Residue edits in a nanobody designed against a CaiF/GrlA family regulator

The starting design was a 126-residue nanobody modelled against a CaiF/GrlA family transcriptional regulator from Enterobacteriaceae. It sat across the target's N-terminal loop and a neighbouring helix-loop-helix stretch, using all three CDRs and part of its framework. All structures and outcomes described here were computed, and none was verified by measurement.

Target sequence: MARKLKINPVIPECVADLKGYPLYIIVAYWGLRNNKTLTTTDVSRNFLITQQQSYDVLTYIYQEAQKQITATKRTLFNEHKRRISAFRILDIDKGILRTPKKRLHMPATTIYQLSQ

Starting nanobody sequence: QVQLVESGGGPVEAGGSLRLSCAASGRTSSIEFMAWFRQAPGKEREFLSVLNWENGLSSIADSVKGRFTMSRDPAKITVYLQMNGLKPEDTAVYYCAASSEGPYNDDDLEKYFDDWGQGTQVTVSS

Structure prediction before any mutation:
């Protein structure tokens, strides 16, 4: 069941070519192309999605998309001593882009489809 | 604390345009997001838009997408809501809000904003 979004997500320019793909693919390429460590906050700020949505996307990349996306996870702590998971995208199988844009609604999952 | 002052509201004819401003003062270094909400008489407060203060990236709610845009002027520590194609149903008090972190979820967005302005009235006549 897809989650209903009140805040419309945005796509950073450096991954705008991936518009229409499932959000986890777009976020993964954003991390890969920019060679940067991703946190829930970073994804939330740059895609203008909630922290819960950001957490769900990163968790899906790391736990469910392992066959196509190679990622590592580290635990950091913020200035409030709260645990932060930091992810790094190392590689993405190009076959992931053959995924039909229209058909990738995971039935009970954290995957968000960007609307146009 | 951050103090927020909205301005630019007033009467406008349907189809017209209006630009609202919200100037921030006080602990403005703590601002990570700014947002616009509105509340029509007898209705719940409605989310309209949010802006990432650091980079100016903004998002607009579906109900006003294509007609409203949000922007900022970092030198004046001010955000704007440009409203075009105004309709009588846009009549409401418009509120500016600021937060030091993004909402955790979108079930009750307004509770994630720490500071609020007093609001500015927009009245759209037919």
């Amino acid at each position: 069941m897809a989650r209903k979004l009140k805040i419309n997500p945005v796509i950073p320019e450096c991954v705008a070519d991936l518009k229409g793909y499932p959000l986890y693919i777009i976020v993964a390429y954003w991390g890969l192309r920019n060679n940067k460590t991703l946190t829930t906050t970073d994804v939330s700020r740059n895609f203008l999605i909630t922290q819960q949505q950001s957490y769900d996307v990163l968790t899906y990349i790391y736990q469910e998309a392992q066959k196509q996306i190679t990622a590592t996870k580290r635990t950091l702590f913020n200035e409030h001593k709260r645990r932060i998971s930091a992810f790094r995208i190392l590689d993405i199988d190009k076959g992931i882009l053959r995924t039909p844009k229209k058909r990738l609604h995971m039935p009970a999952t954290t995957i968000y489809q960007l609307s146009q | 604390q951050v103090q927020l002052v909205e301005s630019g509201g007033g009467p406008v004819e349907a189809g017209g345009s209006l630009r609202l401003s919200c100037a921030a003062s006080g602990r403005t270094s703590s601002i990570e997001f700014m947002a616009w909400f509105r509340q029509a008489p007898g209705k719940e407060r409605e989310f309209l838009s949010v802006l990432n203060w650091e980079n100016g990236l903004s998002s607009i709610a579906d109900s006003v997408k294509g007609r409203f845009t949000m922007s900022r002027d970092p030198a004046k520590i001010t955000v704007y809501l440009q409203m075009n194609g105004l309709k009588p149903e846009d009549t409401a008090v418009y509120y500016c809000a600021a937060s030091s972190e993004g909402p955790y979820n979108d079930d009750d967005l307004e509770k994630y904003f720490d500071d609020w302005g007093q609001g500015t009235q927009v009245t759209v006549s037919s």

Residues were numbered sequentially along each chain, without an antibody numbering scheme. The binder surrounded target Arg45 with a salt bridge from Glu32, packing from Phe33 and a hydrogen bond from Asn52 to the arginine's backbone. Binder Phe47 and Val50 rested on target Ile7, while binder Ser59, Ile60 and Asp62 hydrogen-bonded to target Asn8. Binder Leu57 lay against target Val10, Asn46 and Leu48. In CDR3, the backbone of Gly102 through Tyr104 bonded to target Thr50 through Gln52, Asp106 engaged target Lys6, and Leu109 covered target Lys6 and Ile7. This design was the first lead, and each mutant was built on and compared with the current lead.

1. Binder Phe33 to Gln, in CDR1, had the predicted effect of greatly weakening binding. The phenyl ring had lain against target Arg45, and without it the mutant could not be placed reliably. An aromatic face suits an arginine side chain, and a flexible amide probably made a poor substitute.

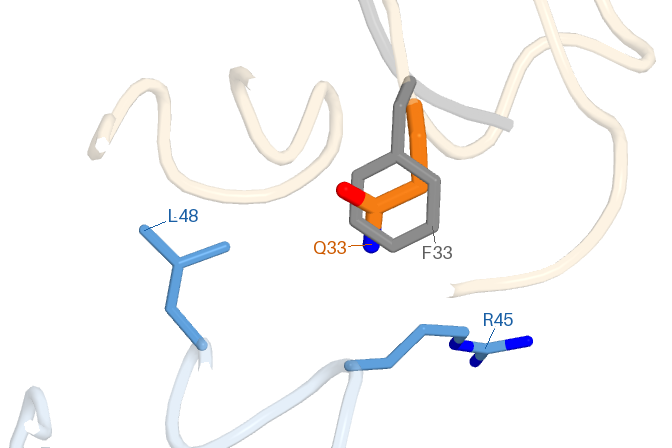
Phe33 to Gln near target Arg45 and Leu48, with the old side chain gray, the new one orange and target residues blue. The close-ups each come from a single predicted structure, whose polar contacts are dashed; some don't hold up in repeat predictions, and the text doesn't count them.

2. With Gly102 to Ser, Asn105 to Arg and Asp106 to Phe in CDR3, the binder was predicted to bind far worse. Gly102 had bonded through its backbone to target Gln51, Asn105 had grazed target Thr50 and Gln52, and Asp106 had held target Lys6 by packing and hydrogen bonds. No dependable binding arrangement emerged, and the loss could not be assigned to any one edit.

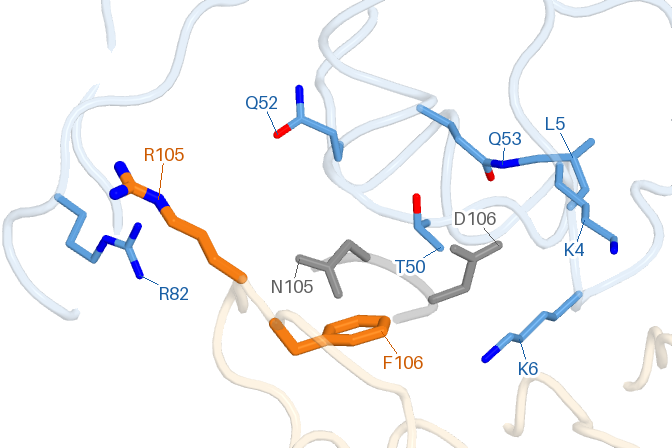
Asp106 to Phe and Asn105 to Arg, laid onto the earlier pose, near target Lys6, Thr50 and Gln52.

3. The binder's Asp106 to Asn mutant was predicted to bind less tightly than the current lead. Aspartate had hydrogen-bonded with target Lys6, whereas the mutant's placement was uncertain. Because asparagine has nearly the same shape, the result suggested that the carboxylate's charge or its capacity to accept hydrogen bonds mattered beside this basic loop.

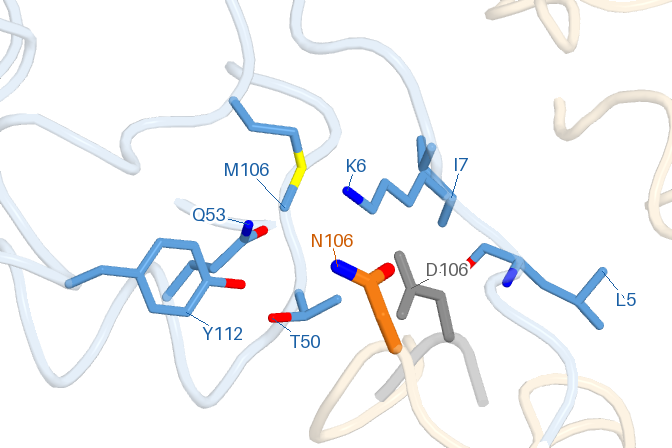
Asp106 to Asn near target Leu5, Lys6 and Ile7.

4. Val50 to Ile, in CDR2, was a computed improvement on the current lead. Both side chains rested against target Ile7, so the extra carbon may have filled an existing hydrophobic contact more completely. The edit was carried forward.

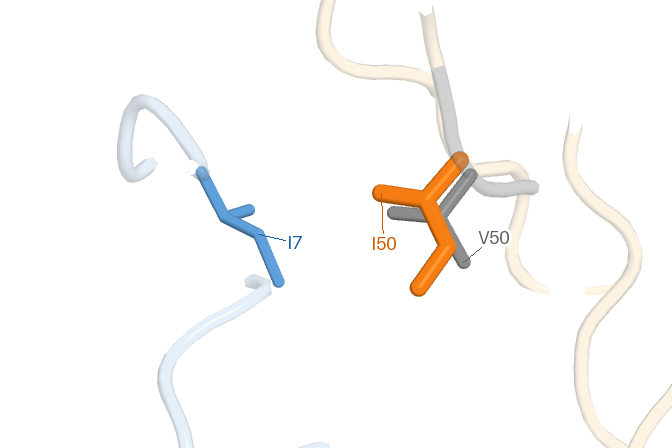
Val50 to Ile beside target Ile7.

5. For Leu109 to Val, in CDR3, predicted affinity sank far below that of the current lead. Leucine had covered target Lys6 and Ile7. Valine met target Leu5 instead, and binder Phe47 lost its contact with target Lys6. The shorter side chain probably could not reach the surface that leucine had occupied.

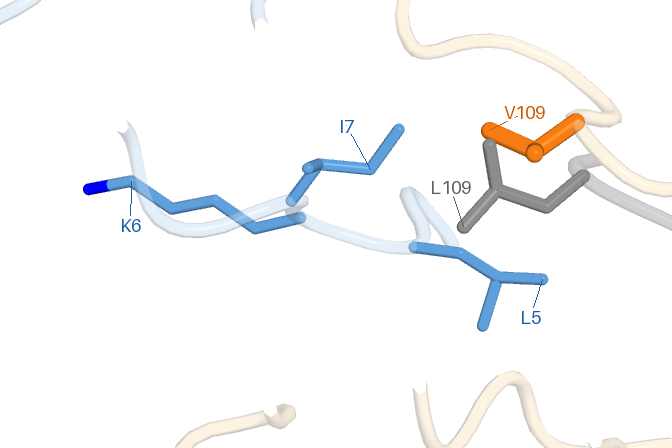
Leu109 to Val near target Leu5, Lys6 and Ile7.

6. Tyr104 to His, Asn105 to Asp and Asp108 to Gln, together in CDR3, were expected to raise affinity. His104 kept the backbone hydrogen bonds to target Thr50 and Gln52 but gave up tyrosine's packing against the latter. Asp105 only brushed target Thr50, and Gln108 lightly touched target Lys6, where aspartate had made no lasting contact. Binder Asp107 also lost a salt bridge to target Arg3. These contacts did not explain the gain, and no single edit could be credited. All three were carried forward.

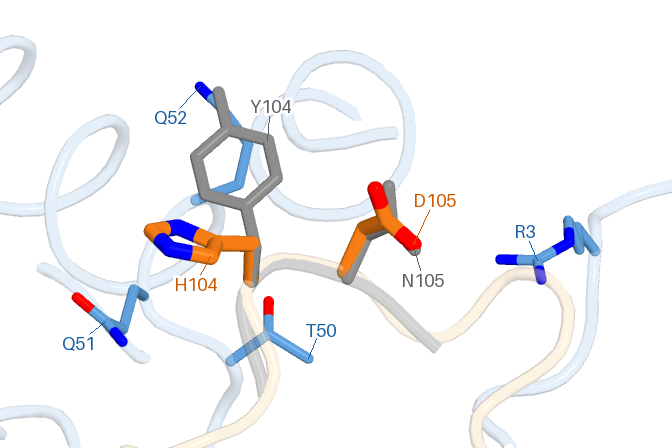
Tyr104 to His and Asn105 to Asp near target Arg3, Thr50, Gln51 and Gln52.

7. The modelled effect of Ser59 to Gly, in CDR2, was to weaken binding sharply. Serine had hydrogen-bonded to the backbone of target Asn8, and the mutant found no well-defined position. Glycine removed the hydroxyl and may also have loosened the strand carrying binder Ile60, another partner of that asparagine.

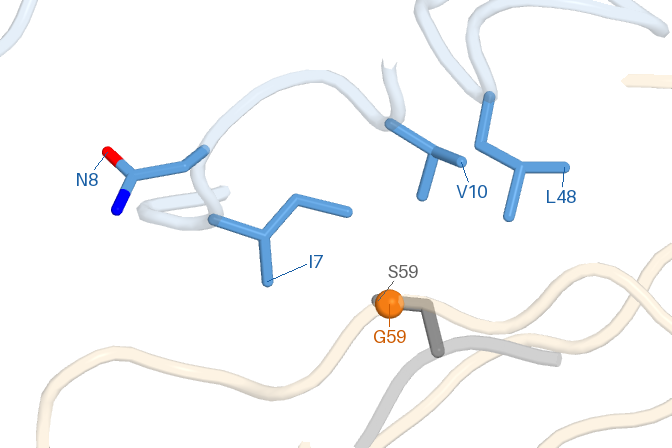
Ser59 to Gly near target Ile7, Asn8, Val10 and Leu48.

8. With Asp106 to Trp in place, the binder was expected to bind much more weakly. In the current lead, Asp106 formed a salt bridge with target Arg3 and a hydrogen bond to the backbone of target Lys6. The mutant had no trustworthy pose, plausibly because a bulky, neutral indole could not take over the carboxylate's role.

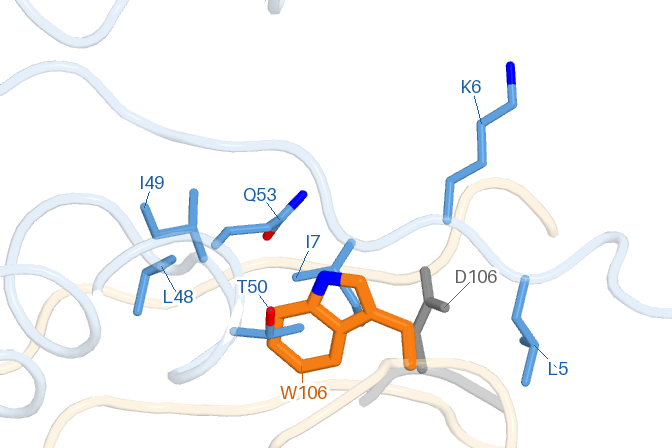
Asp106 to Trp near target Lys6, Ile7, Thr50 and Gln53.

9. The binder's Leu109 to Pro mutant was predicted to bind far less tightly than the current lead. Proline left target Lys6 and Ile7 and merely grazed target Leu5. The nanobody shifted, breaking the backbone bonds from its Gly102 and Pro103 to target Gln51, and its Asp62 exchanged target Lys4 for Lys6 as a salt-bridge partner. New packing of binder Phe33 against target Leu48, and of binder Phe47 against target Leu5, apparently did not compensate.

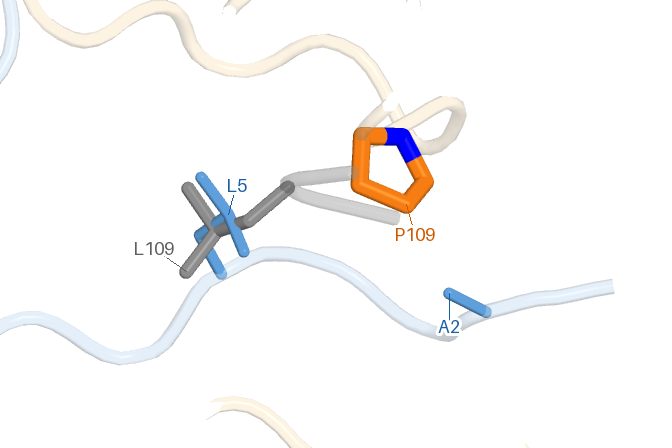
Leu109 to Pro, with the old binder laid onto the new pose, near target Ala2 and Leu5.

10. Ser58 to Trp, in CDR2, was a computed regression from the current lead. Both residues made only glancing contact with target Val10 and Leu48. The large ring thus added no real packing, although the contacts did not show why it fared worse.

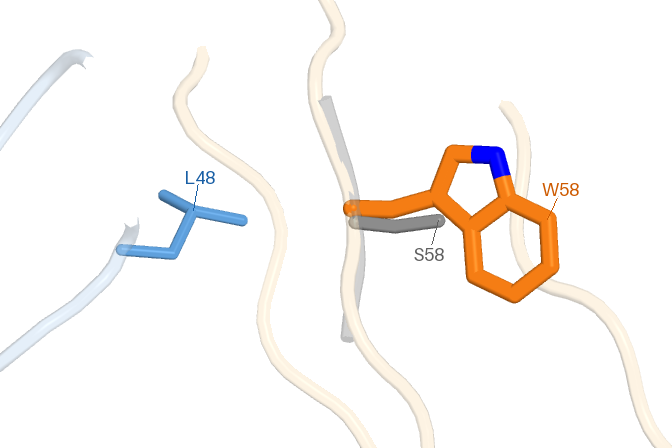
Ser58 to Trp near target Leu48.

11. For Asp105 to Ser, in CDR3, predicted affinity stayed about level with the current lead. Either side chain just skimmed target Thr50, and the loss of a salt bridge between binder Asp62 and target Lys4 had no evident cost. A charge at position 105 therefore seemed unnecessary, but the lead retained Asp105.

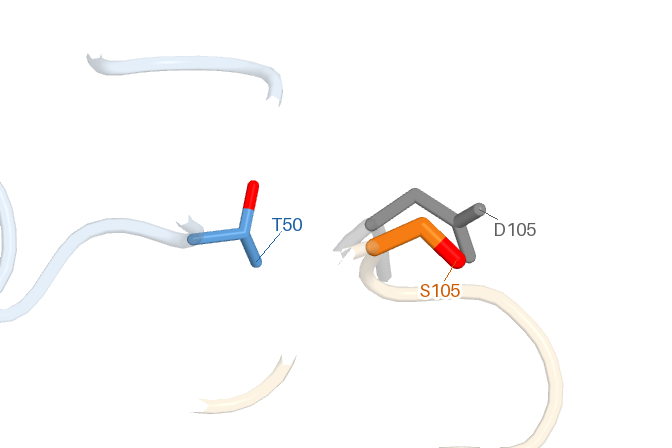
Asp105 to Ser beside target Thr50.

12. Ile50 to Met, Asp106 to Ser and Asp107 to Ile in the binder were expected to lower affinity greatly. Ile50 had rested on target Ile7, Asp106 had engaged target Arg3 and Lys6, and Asp107 had lacked a steady partner. The mutant's position could not be established. Removal of the Asp106 carboxylate was a plausible contributor, given the earlier mutants, but the edits were not separated.

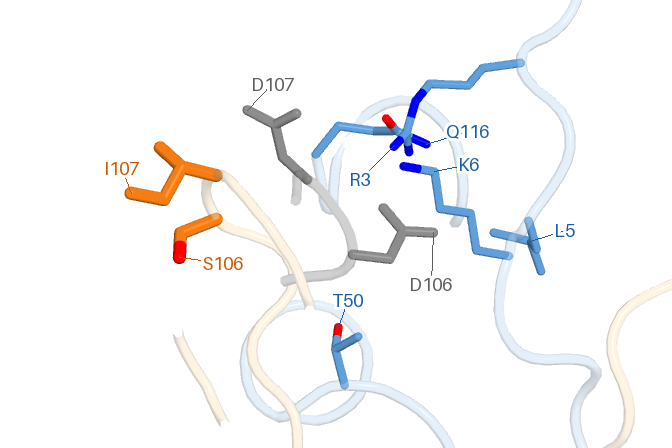
Asp106 to Ser and Asp107 to Ile, laid onto the earlier pose, near target Arg3, Leu5 and Lys6.

13. Binder Asp106 to Tyr had the predicted effect of weakening binding severely. Tyrosine lay against target Lys6, Ile7, Thr50 and Gln53, hydrogen-bonding to Gln53 and the Ile7 backbone, and binder His104 gained packing against target Gln51. However, the salt bridge to target Arg3 disappeared, as did that from binder Asp62 to target Lys4, and binder Phe47 and Leu109 came off target Lys6. The new contacts seemingly could not make up for the disturbed grip on the basic loop.

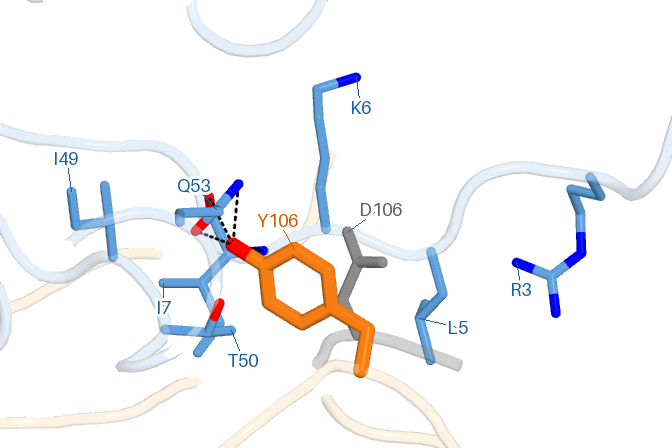
Asp106 to Tyr near target Arg3, Lys6, Ile7, Thr50 and Gln53.

14. With Leu109 to Asp in place, the binder was predicted to bind worse. Aspartate met target Ala2 instead of Lys6 and Ile7, and the nanobody moved. Its Phe33 and Phe37 reached target Leu48 and Leu5, respectively, and its Glu44 paired with target Arg3. The CDR3 backbone bonds to target Gln51 were lost, along with the bridge from binder Asp62 to target Lys4. As with valine and proline, the absence of leucine's nonpolar reach was the likely cause.

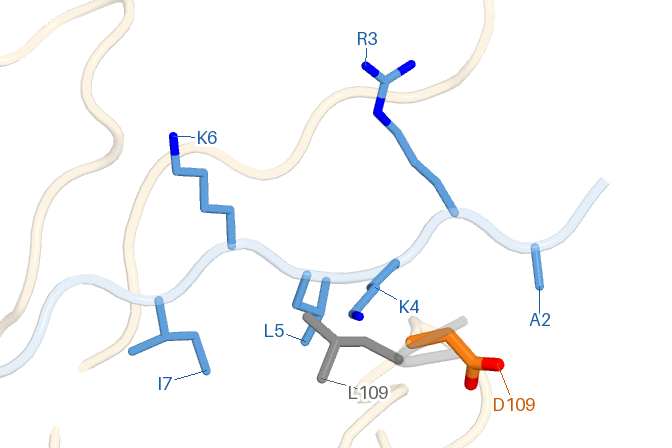
Leu109 to Asp near target Ala2 through Ile7.

15. The Pro103 to Ala mutant, altered in CDR3, was computed to bind much less tightly than the current lead. Proline had shared a main-chain hydrogen bond with target Gln51. Alanine could in principle do the same, yet the mutant had no reliable placement, suggesting that the ring had held the loop in a suitable shape.

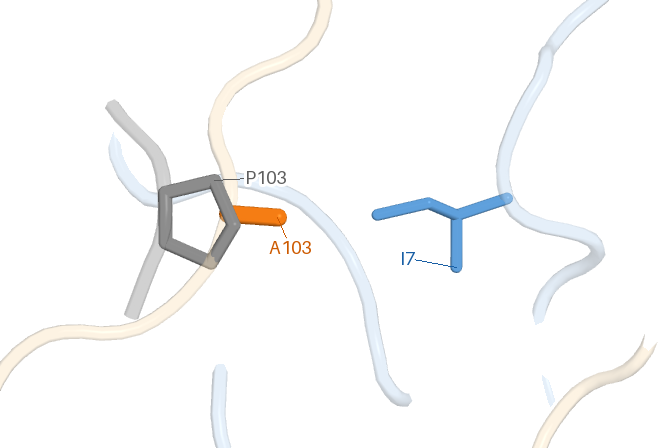
Pro103 to Ala, laid onto the earlier pose, near target Ile7.

16. Gly102 to Met, in CDR3, was a predicted improvement on the current lead. Methionine preserved the backbone bond to target Gln51 and added packing against target Ile7, Ser44, Leu48 and Ile49, while binder Ile50 lost contact with target Ile7. The flexible side chain probably filled a largely hydrophobic space between the two target segments. The edit was kept.

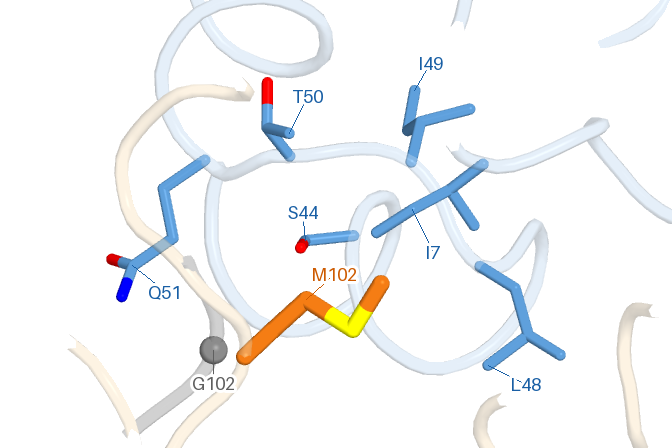
Gly102 to Met among target Ile7, Ser44, Leu48, Ile49 and Gln51.

The best design overall combined Val50 to Ile, Gly102 to Met, Tyr104 to His, Asn105 to Asp and Asp108 to Gln. It was predicted to bind far better than the starting design, with a confidently modelled interface.

Final nanobody sequence: QVQLVESGGGPVEAGGSLRLSCAASGRTSSIEFMAWFRQAPGKEREFLSILNWENGLSSIADSVKGRFTMSRDPAKITVYLQMNGLKPEDTAVYYCAASSEMPHDDDQLEKYFDDWGQGTQVTVSS

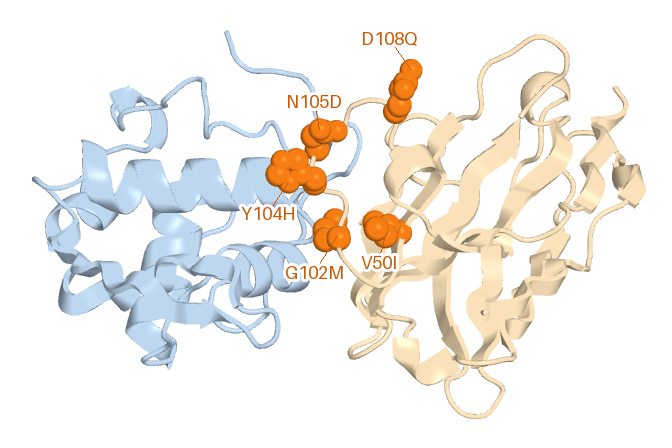
The final complex, with the target pale blue, the binder pale orange and side chains that differ from the start as orange spheres.

The predictions favored a binder that held both target segments at once. Along the N-terminal loop, they favored a carboxylate at binder position 106 for target Arg3 and Lys6, leucine at 109 over target Lys6 and Ile7, and a serine hydroxyl at 59 for the backbone of target Asn8. On the helical side, they favored an aromatic ring at binder position 33 against target Arg45, which also paired with binder Glu32 and Glu54 in the final model, and proline at 103 within the backbone bonded to target Gln51 and Gln52. Between the segments, a long nonpolar side chain was preferred at binder position 102. Isoleucine at 50 had helped earlier, but its value alongside Met102 was untested, and position 105 accepted either aspartate or serine. The predictions argued against neutral or bulky replacements for binder Asp106, shorter or charged ones for Leu109, and tryptophan at position 58.